# Fitting a minibinder to a DUF1579 protein

An aspartate on a β-strand holds a negative charge amid aromatic side chains, in a site bordered by loops. The site belongs to our target, a DUF1579 domain-containing protein from Actinomycetota.

Target sequence: METSERNAALEPLIGEWRMEMLFPEGVELPDVDARVTFEWRGDRAFVLERWTVPLPEAPDGLAVIRWDEGRGTFLQHYFDERGVARVYELSLEDGVWRMERTTPDFSDFNFSQRFTGTFSDDGSRIDCTFEIAHDHETWEKDFDAVYTRVS

Starting binder: MSEERYRELKSIILEIVSEILGVSLEEVEKVYEKYKEALRQYPINAFIELLNEVLEEKGVSDAAKKRARKFAGKVVIKMLVLIYF

Folding the sequences together gives this model.
Amino acid sequence: METSERNAALEPLIGEWRMEMLFPEGVELPDVDARVTFEWRGDRAFVLERWTVPLPEAPDGLAVIRWDEGRGTFLQHYFDERGVARVYELSLEDGVWRMERTTPDFSDFNFSQRFTGTFSDDGSRIDCTFEIAHDHETWEKDFDAVYTRVS
Amino acid sequence: MSEERYRELKSIILEIVSEILGVSLEEVEKVYEKYKEALRQYPINAFIELLNEVLEEKGVSDAAKKRARKFAGKVVIKMLVLIYF
Repeated sequence: METSERNAALEPLIGEWRMEMLFPEGVELPDVDARVTFEWRGDRAFVLERWTVPLPEAPDGLAVIRWDEGRGTFLQHYFDERGVARVYELSLEDGVWRMERTTPDFSDFNFSQRFTGTFSDDGSRIDCTFEIAHDHETWEKDFDAVYTRVS
Repeated sequence: MSEERYRELKSIILEIVSEILGVSLEEVEKVYEKYKEALRQYPINAFIELLNEVLEEKGVSDAAKKRARKFAGKVVIKMLVLIYF
């Protein structure tokens, strides 16, 4: 598959989204305008992702999403205002967006983590789940999120 | 190293929960010990369960519970950032 056909898989993400976290009853989140944009750069060579969360607890940041020939997957190169840099493996296939940390010799916690986002049929909504696997094989939900397309 | 991250998370939880409720860190720590394994497995859900148990055990008013739950929303965002990013 050519690089241009592979990059086309990212088209459903392109645009601006409002982000909302959905926690169990027992907490009350502030109603804030958290936004993320995904835009093509370099004539569809990569996607530039940028977000703002108007809460002091959440750093603003940016990421670059590109196809990595060596690994045979997309990578999200994450960077935020804390000076944190991360790399996640990313896929988007059949309306399902997945991300996992690539941490070959470092782990923040002794469990695996992943993100899964399922696009609605019209592409205007993504229902997202954050999951944890303590045995690195059995996945359980921690919490949900929703992205709603603004444009 | 992962133990360092769990220690940091514990410190954030204990300090913030104690501050919200105005109770001693020692009392919050007792409830924390009950949930510490759950916090390693389901950190955000477990924090919410821990908070609800503390609020119930202290007989906190409905108005104080609402204030505590709003502040806890900020805690959960901080935990999300620490754990997933």

That aspartate is the target's D142. Facing it is an 85-residue, four-helix minibinder that makes most of its contacts through helix 4. Each round tests a substitution on the current lead, the best design so far. Nothing here is measured in a lab: all structures and effects on binding are model predictions.

## 1. What does R69->E do in helix 4?

Result: The variant scores below the starting design, which stays the lead. R69 lies against target G26 and V27, hydrogen-bonds to the G26 backbone and pairs backbones with target E28. With glutamate, no reliable complex is predicted. A negative charge may suit this acidic loop poorly.

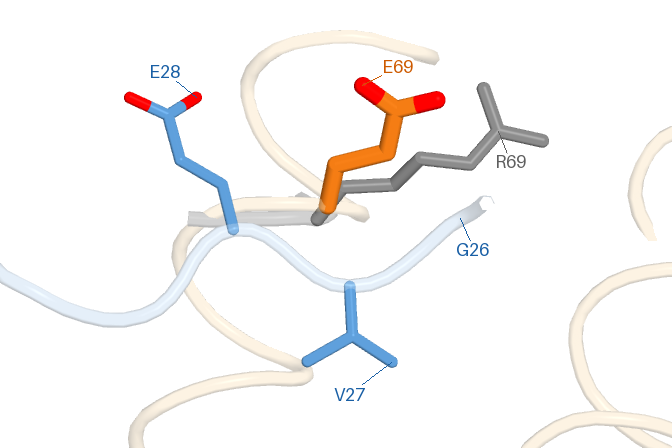
R69->E beside target G26, V27 and E28, with the old side chain gray, the new one orange and target residues blue. These views use one predicted model apiece and draw its polar contacts as dashes; the text follows the consensus of the predictions, so the two can differ.

## 2. How does L21->K fare in a binder loop?

Result: It scores above the start and becomes the current lead. Neither residue touches the target consistently, so the contacts offer no direct explanation. Elsewhere, binder Y42 and N45 engage target D142 and binder I48 meets target F23, while links to target H134 and E140 are lost.

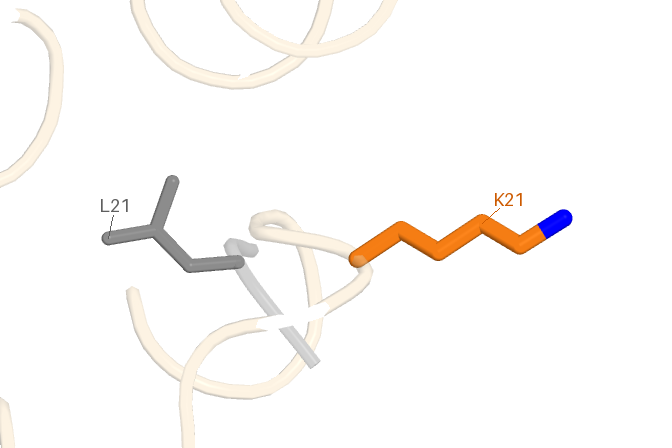
L21->K, with the old binder laid onto the new pose and no target residue near enough to draw.

## 3. What does R69->E do alongside K21?

Result: Again, a weaker binder is expected. The arginine still contacts target G26 and E28 in the current lead, and replacing it once more leaves the pose uncertain.

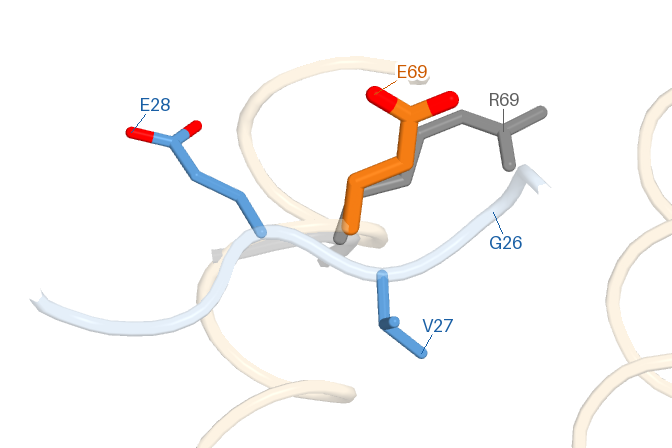
R69->E near target G26, V27 and E28.

## 4. What happens with I83->G near the end of helix 4?

Result: This design scores far below the current lead. I83 rests on target F109, whereas the glycine variant has no dependable pose. Losing the side chain probably removes useful packing and may loosen the helix.

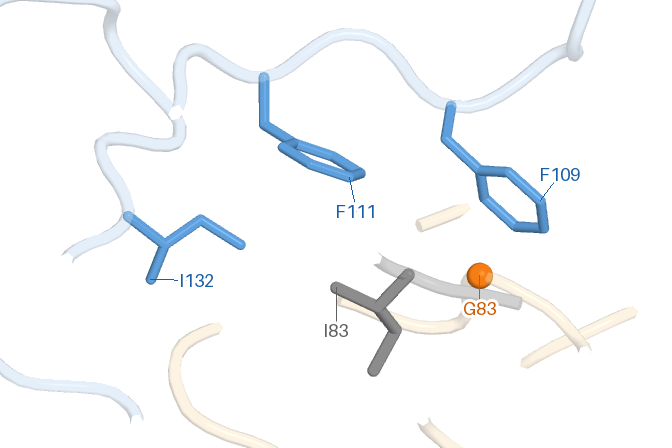
I83->G with target F109, F111 and I132.

## 5. What about L82->I, one position earlier?

Result: It scores level with the current lead and is not kept. Leucine sits against target F109, which isoleucine only grazes. Binder Y84 and F85 pick up contacts with target Q113 and F130, perhaps compensating.

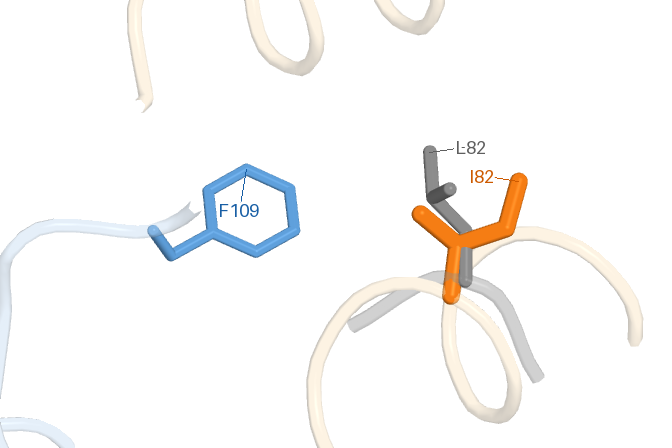
L82->I beside target F109.

## 6. How does N52->S play out in helix 3?

Result: Predicted binding is about the same, so N52 stays. Its hydrogen bond to the backbone of target E25 disappears with the shorter serine, as does the one from binder R69 to target G26. Neither bond seems essential.

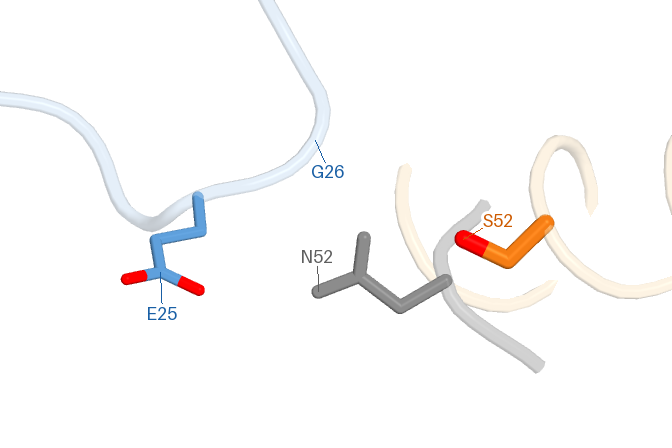
N52->S near target E25 and G26.

## 7. What follows from R5->Q in helix 1?

Result: The variant scores on a par with the current lead, which stands. Arginine touches target D108 and F109, while neutral glutamine keeps only F109. A positive charge near that aspartate apparently adds little.

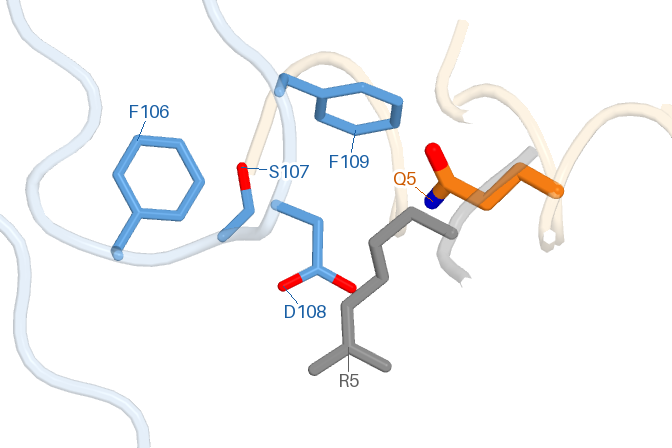
R5->Q facing target F106, S107, D108 and F109.

## 8. And R5->G?

Result: Expected binding again barely moves, and R5 remains. Glycine gives up both target D108 and F109, though contacts form elsewhere, including binder I77 with target L29. In this pose, the side chain at position 5 looks dispensable.

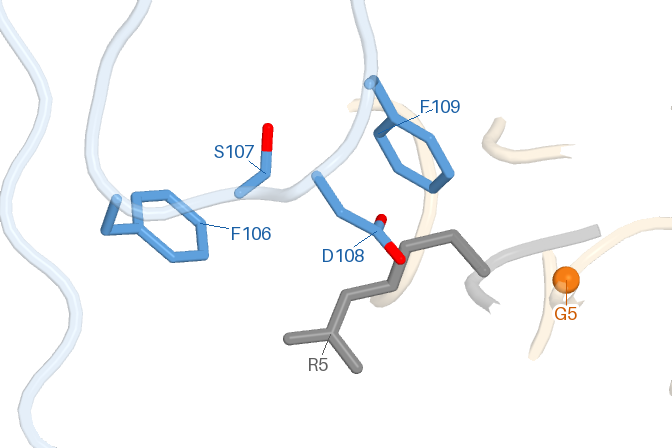
R5->G facing target F106, S107, D108 and F109.

## 9. What does M1->L do at the binder's N-terminus?

Result: The two designs score about equally, and M1 is retained. Both side chains lie against target D108, so one hydrophobic residue seems to stand in for the other.

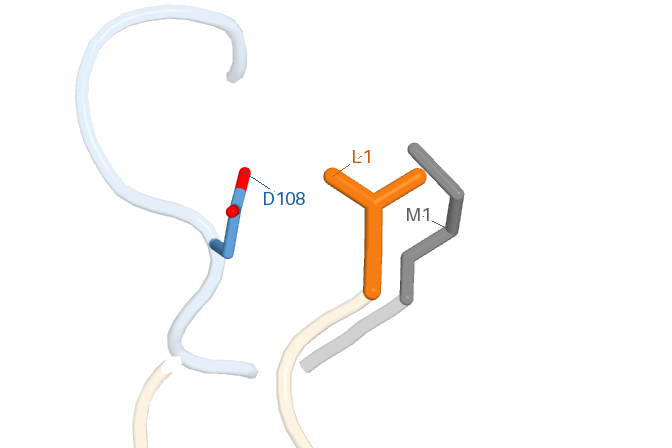
M1->L next to target D108.

## 10. How does helix 4 respond to I77->R?

Result: The variant is expected to be a much weaker binder. I77 nestles against target L55 and E57. Arginine could in principle pair with that glutamate, yet no convincing complex emerges.

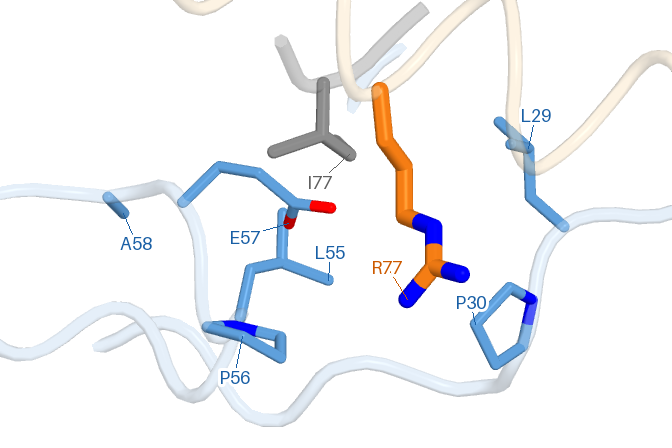
I77->R among target L29, P30, L55, P56, E57 and A58.

## 11. What about the opposite charge, I77->E?

Result: This too scores far below the current lead. The isoleucine's fit against target L55 and E57 again gives way to an uncertain pose. Since both charges fare badly, this spot probably needs a nonpolar side chain.

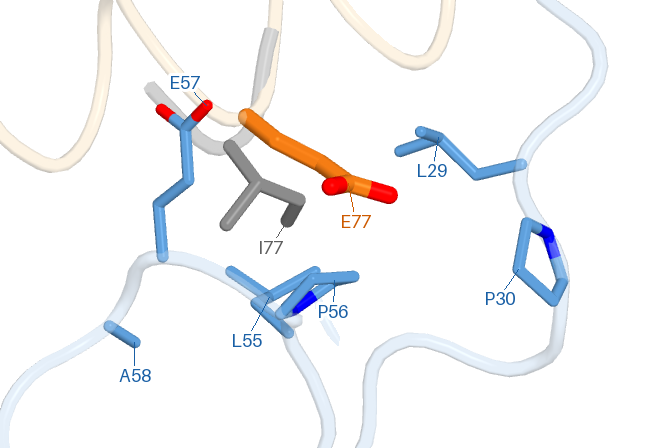
I77->E among target L29, P30, L55, P56, E57 and A58.

## 12. What comes of Y84->Q at the end of helix 4?

Result: A far weaker binder is predicted. Y84 fits against target F130, I132, D142 and F143, hydrogen-bonding to D142 through its side chain and to target Y88 through its backbone. The glutamine variant cannot be placed reliably. Glutamine can form hydrogen bonds, but presumably cannot replace the ring's reach and broad surface.

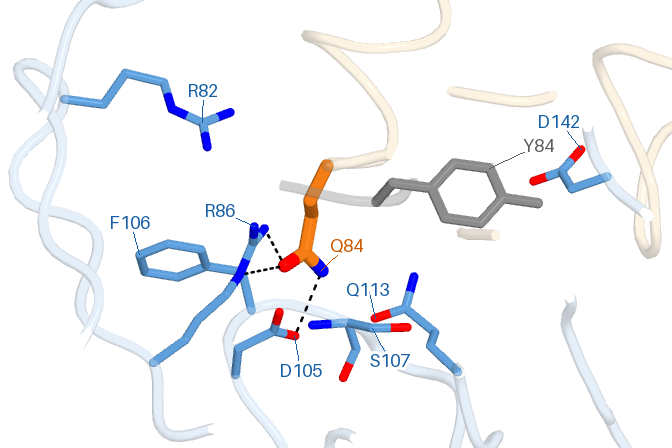
Y84->Q with target R82, R86, D105, F106, S107, Q113 and D142.

## 13. How does P43->I fare just before helix 3?

Result: It scores far below the current lead. This loop proline touches target I132 and D142, and with isoleucine the binder's placement becomes doubtful. Proline restricts the backbone, which may hold the turn into helix 3 in shape.

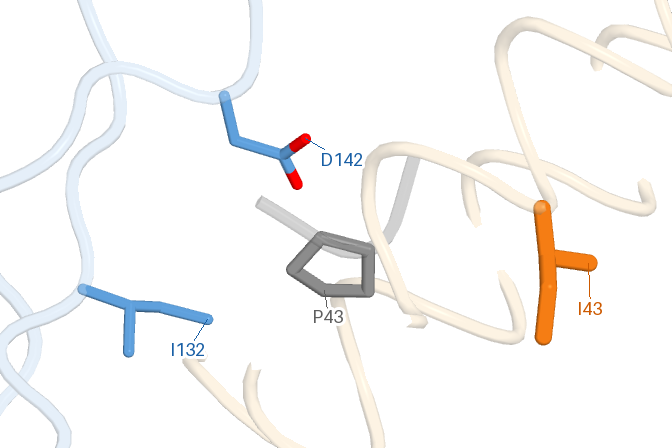
P43->I near target I132 and D142, with the variant laid onto the earlier design's pose.

## 14. What does E4->D do in helix 1?

Result: Predicted binding is essentially unchanged, and E4 stays. The substitution preserves the charge, and neither side chain makes a lasting contact with the target.

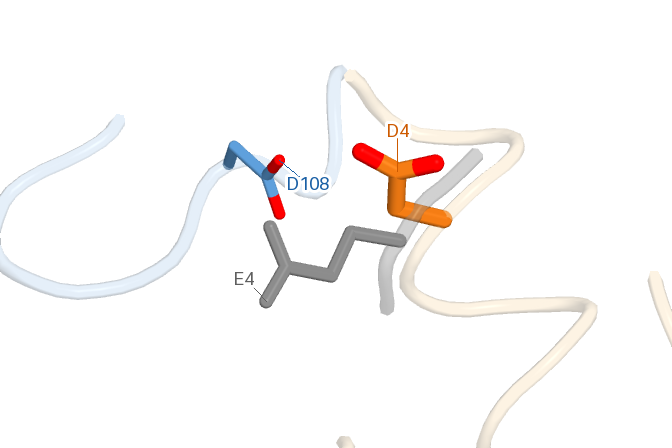
E4->D with target D108.

## 15. What happens with R69->Y?

Result: The design scores far below the current lead. Arginine's contacts with target G26 and E28 give way to an unresolved pose. Tyrosine is neutral, so repulsion cannot explain every loss here. More likely, a long, flexible, positive side chain suits this acidic loop.

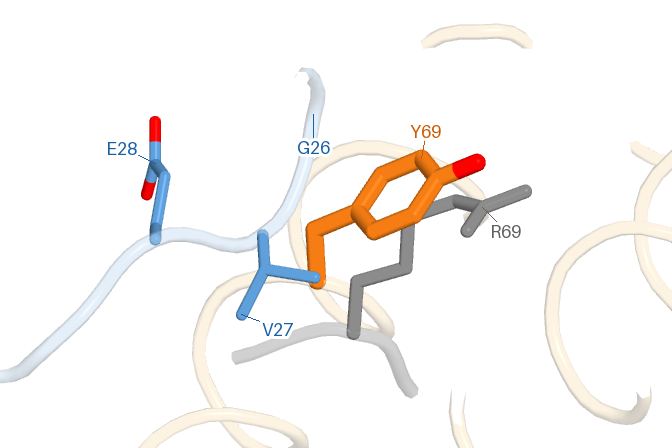
R69->Y beside target G26, V27 and E28.

## 16. What does I83->R do in helix 4?

Result: The variant is expected to be a much stronger binder and becomes the current lead. Where isoleucine touched target F109, arginine lies along target F111 and I132 and forms a salt bridge with D142. Its backbone hydrogen-bonds to target R86 and Q113.

Arginine plausibly supplies both the packing that glycine lacks and a partner for the aspartate. The pose also shifts, with binder R5 leaving target F109 to hydrogen-bond with H134 and form a salt bridge with E140. The gain may therefore extend beyond position 83.

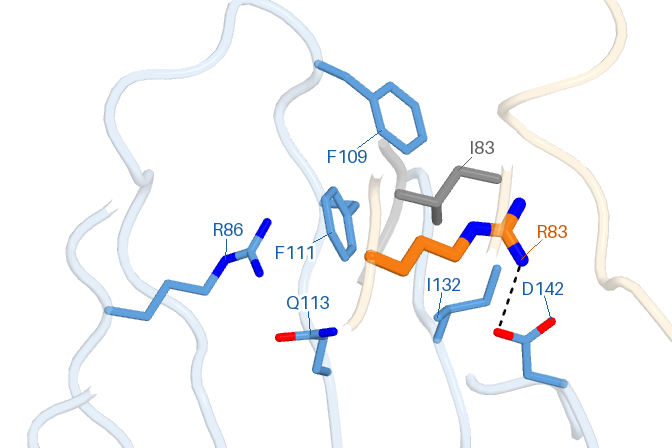
I83->R with target R86, F109, F111, Q113, I132 and D142.

## 17. How does P43->Y fare in the shifted pose?

Result: It scores far below the current lead and is dropped. Proline now touches target E140, and tyrosine adds I132 and H134. However, binder R5 loses its hold on H134 and E140. Tyrosine may crowd it out, and, like isoleucine, it lacks proline's backbone constraint.

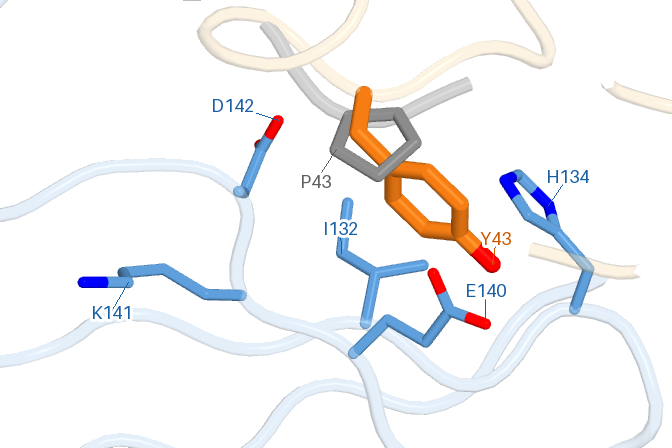
P43->Y among target I132, H134, E140, K141 and D142.

## What does this target want?

The best design carries L21->K + I83->R. It scores far above the start, and its interface is predicted with confidence.

Final binder: MSEERYRELKSIILEIVSEIKGVSLEEVEKVYEKYKEALRQYPINAFIELLNEVLEEKGVSDAAKKRARKFAGKVVIKMLVLRYF

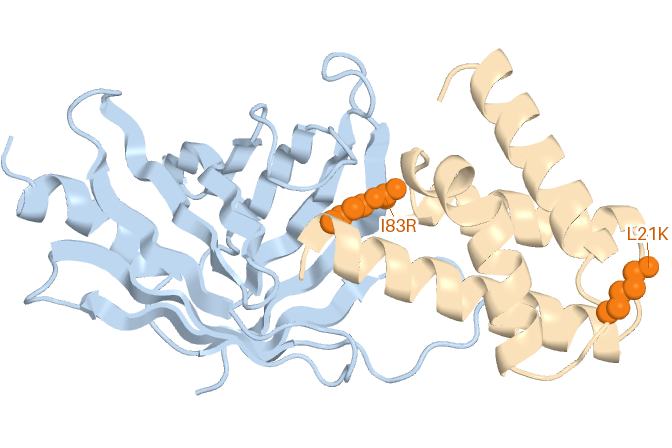
The whole final complex, with the target pale blue, the binder pale orange and side chains that differ from the start as orange spheres.

The predictions favor a binder anchored by helix 4. They call for arginine at 83 to pair with target D142, tyrosine at 84 against target F130 and F143, and nonpolar isoleucine at 77 against target L29 and L55. Arginine is preferred at 69, along the target's G26 to E28 loop, and proline at 43. Binder I44, I48, V76 and L80 gather around target F23, though none is varied here.

Lysine is favored at binder position 21, for unclear reasons. Positions 1, 4, 5, 52 and 82 tolerate the substitutions tried, but those tests precede the pose shift, and R5 may matter more afterward. The predictions argue against either charge at 77, glycine at 83, glutamine at 84, glutamate or tyrosine at 69, and bulky replacements for P43.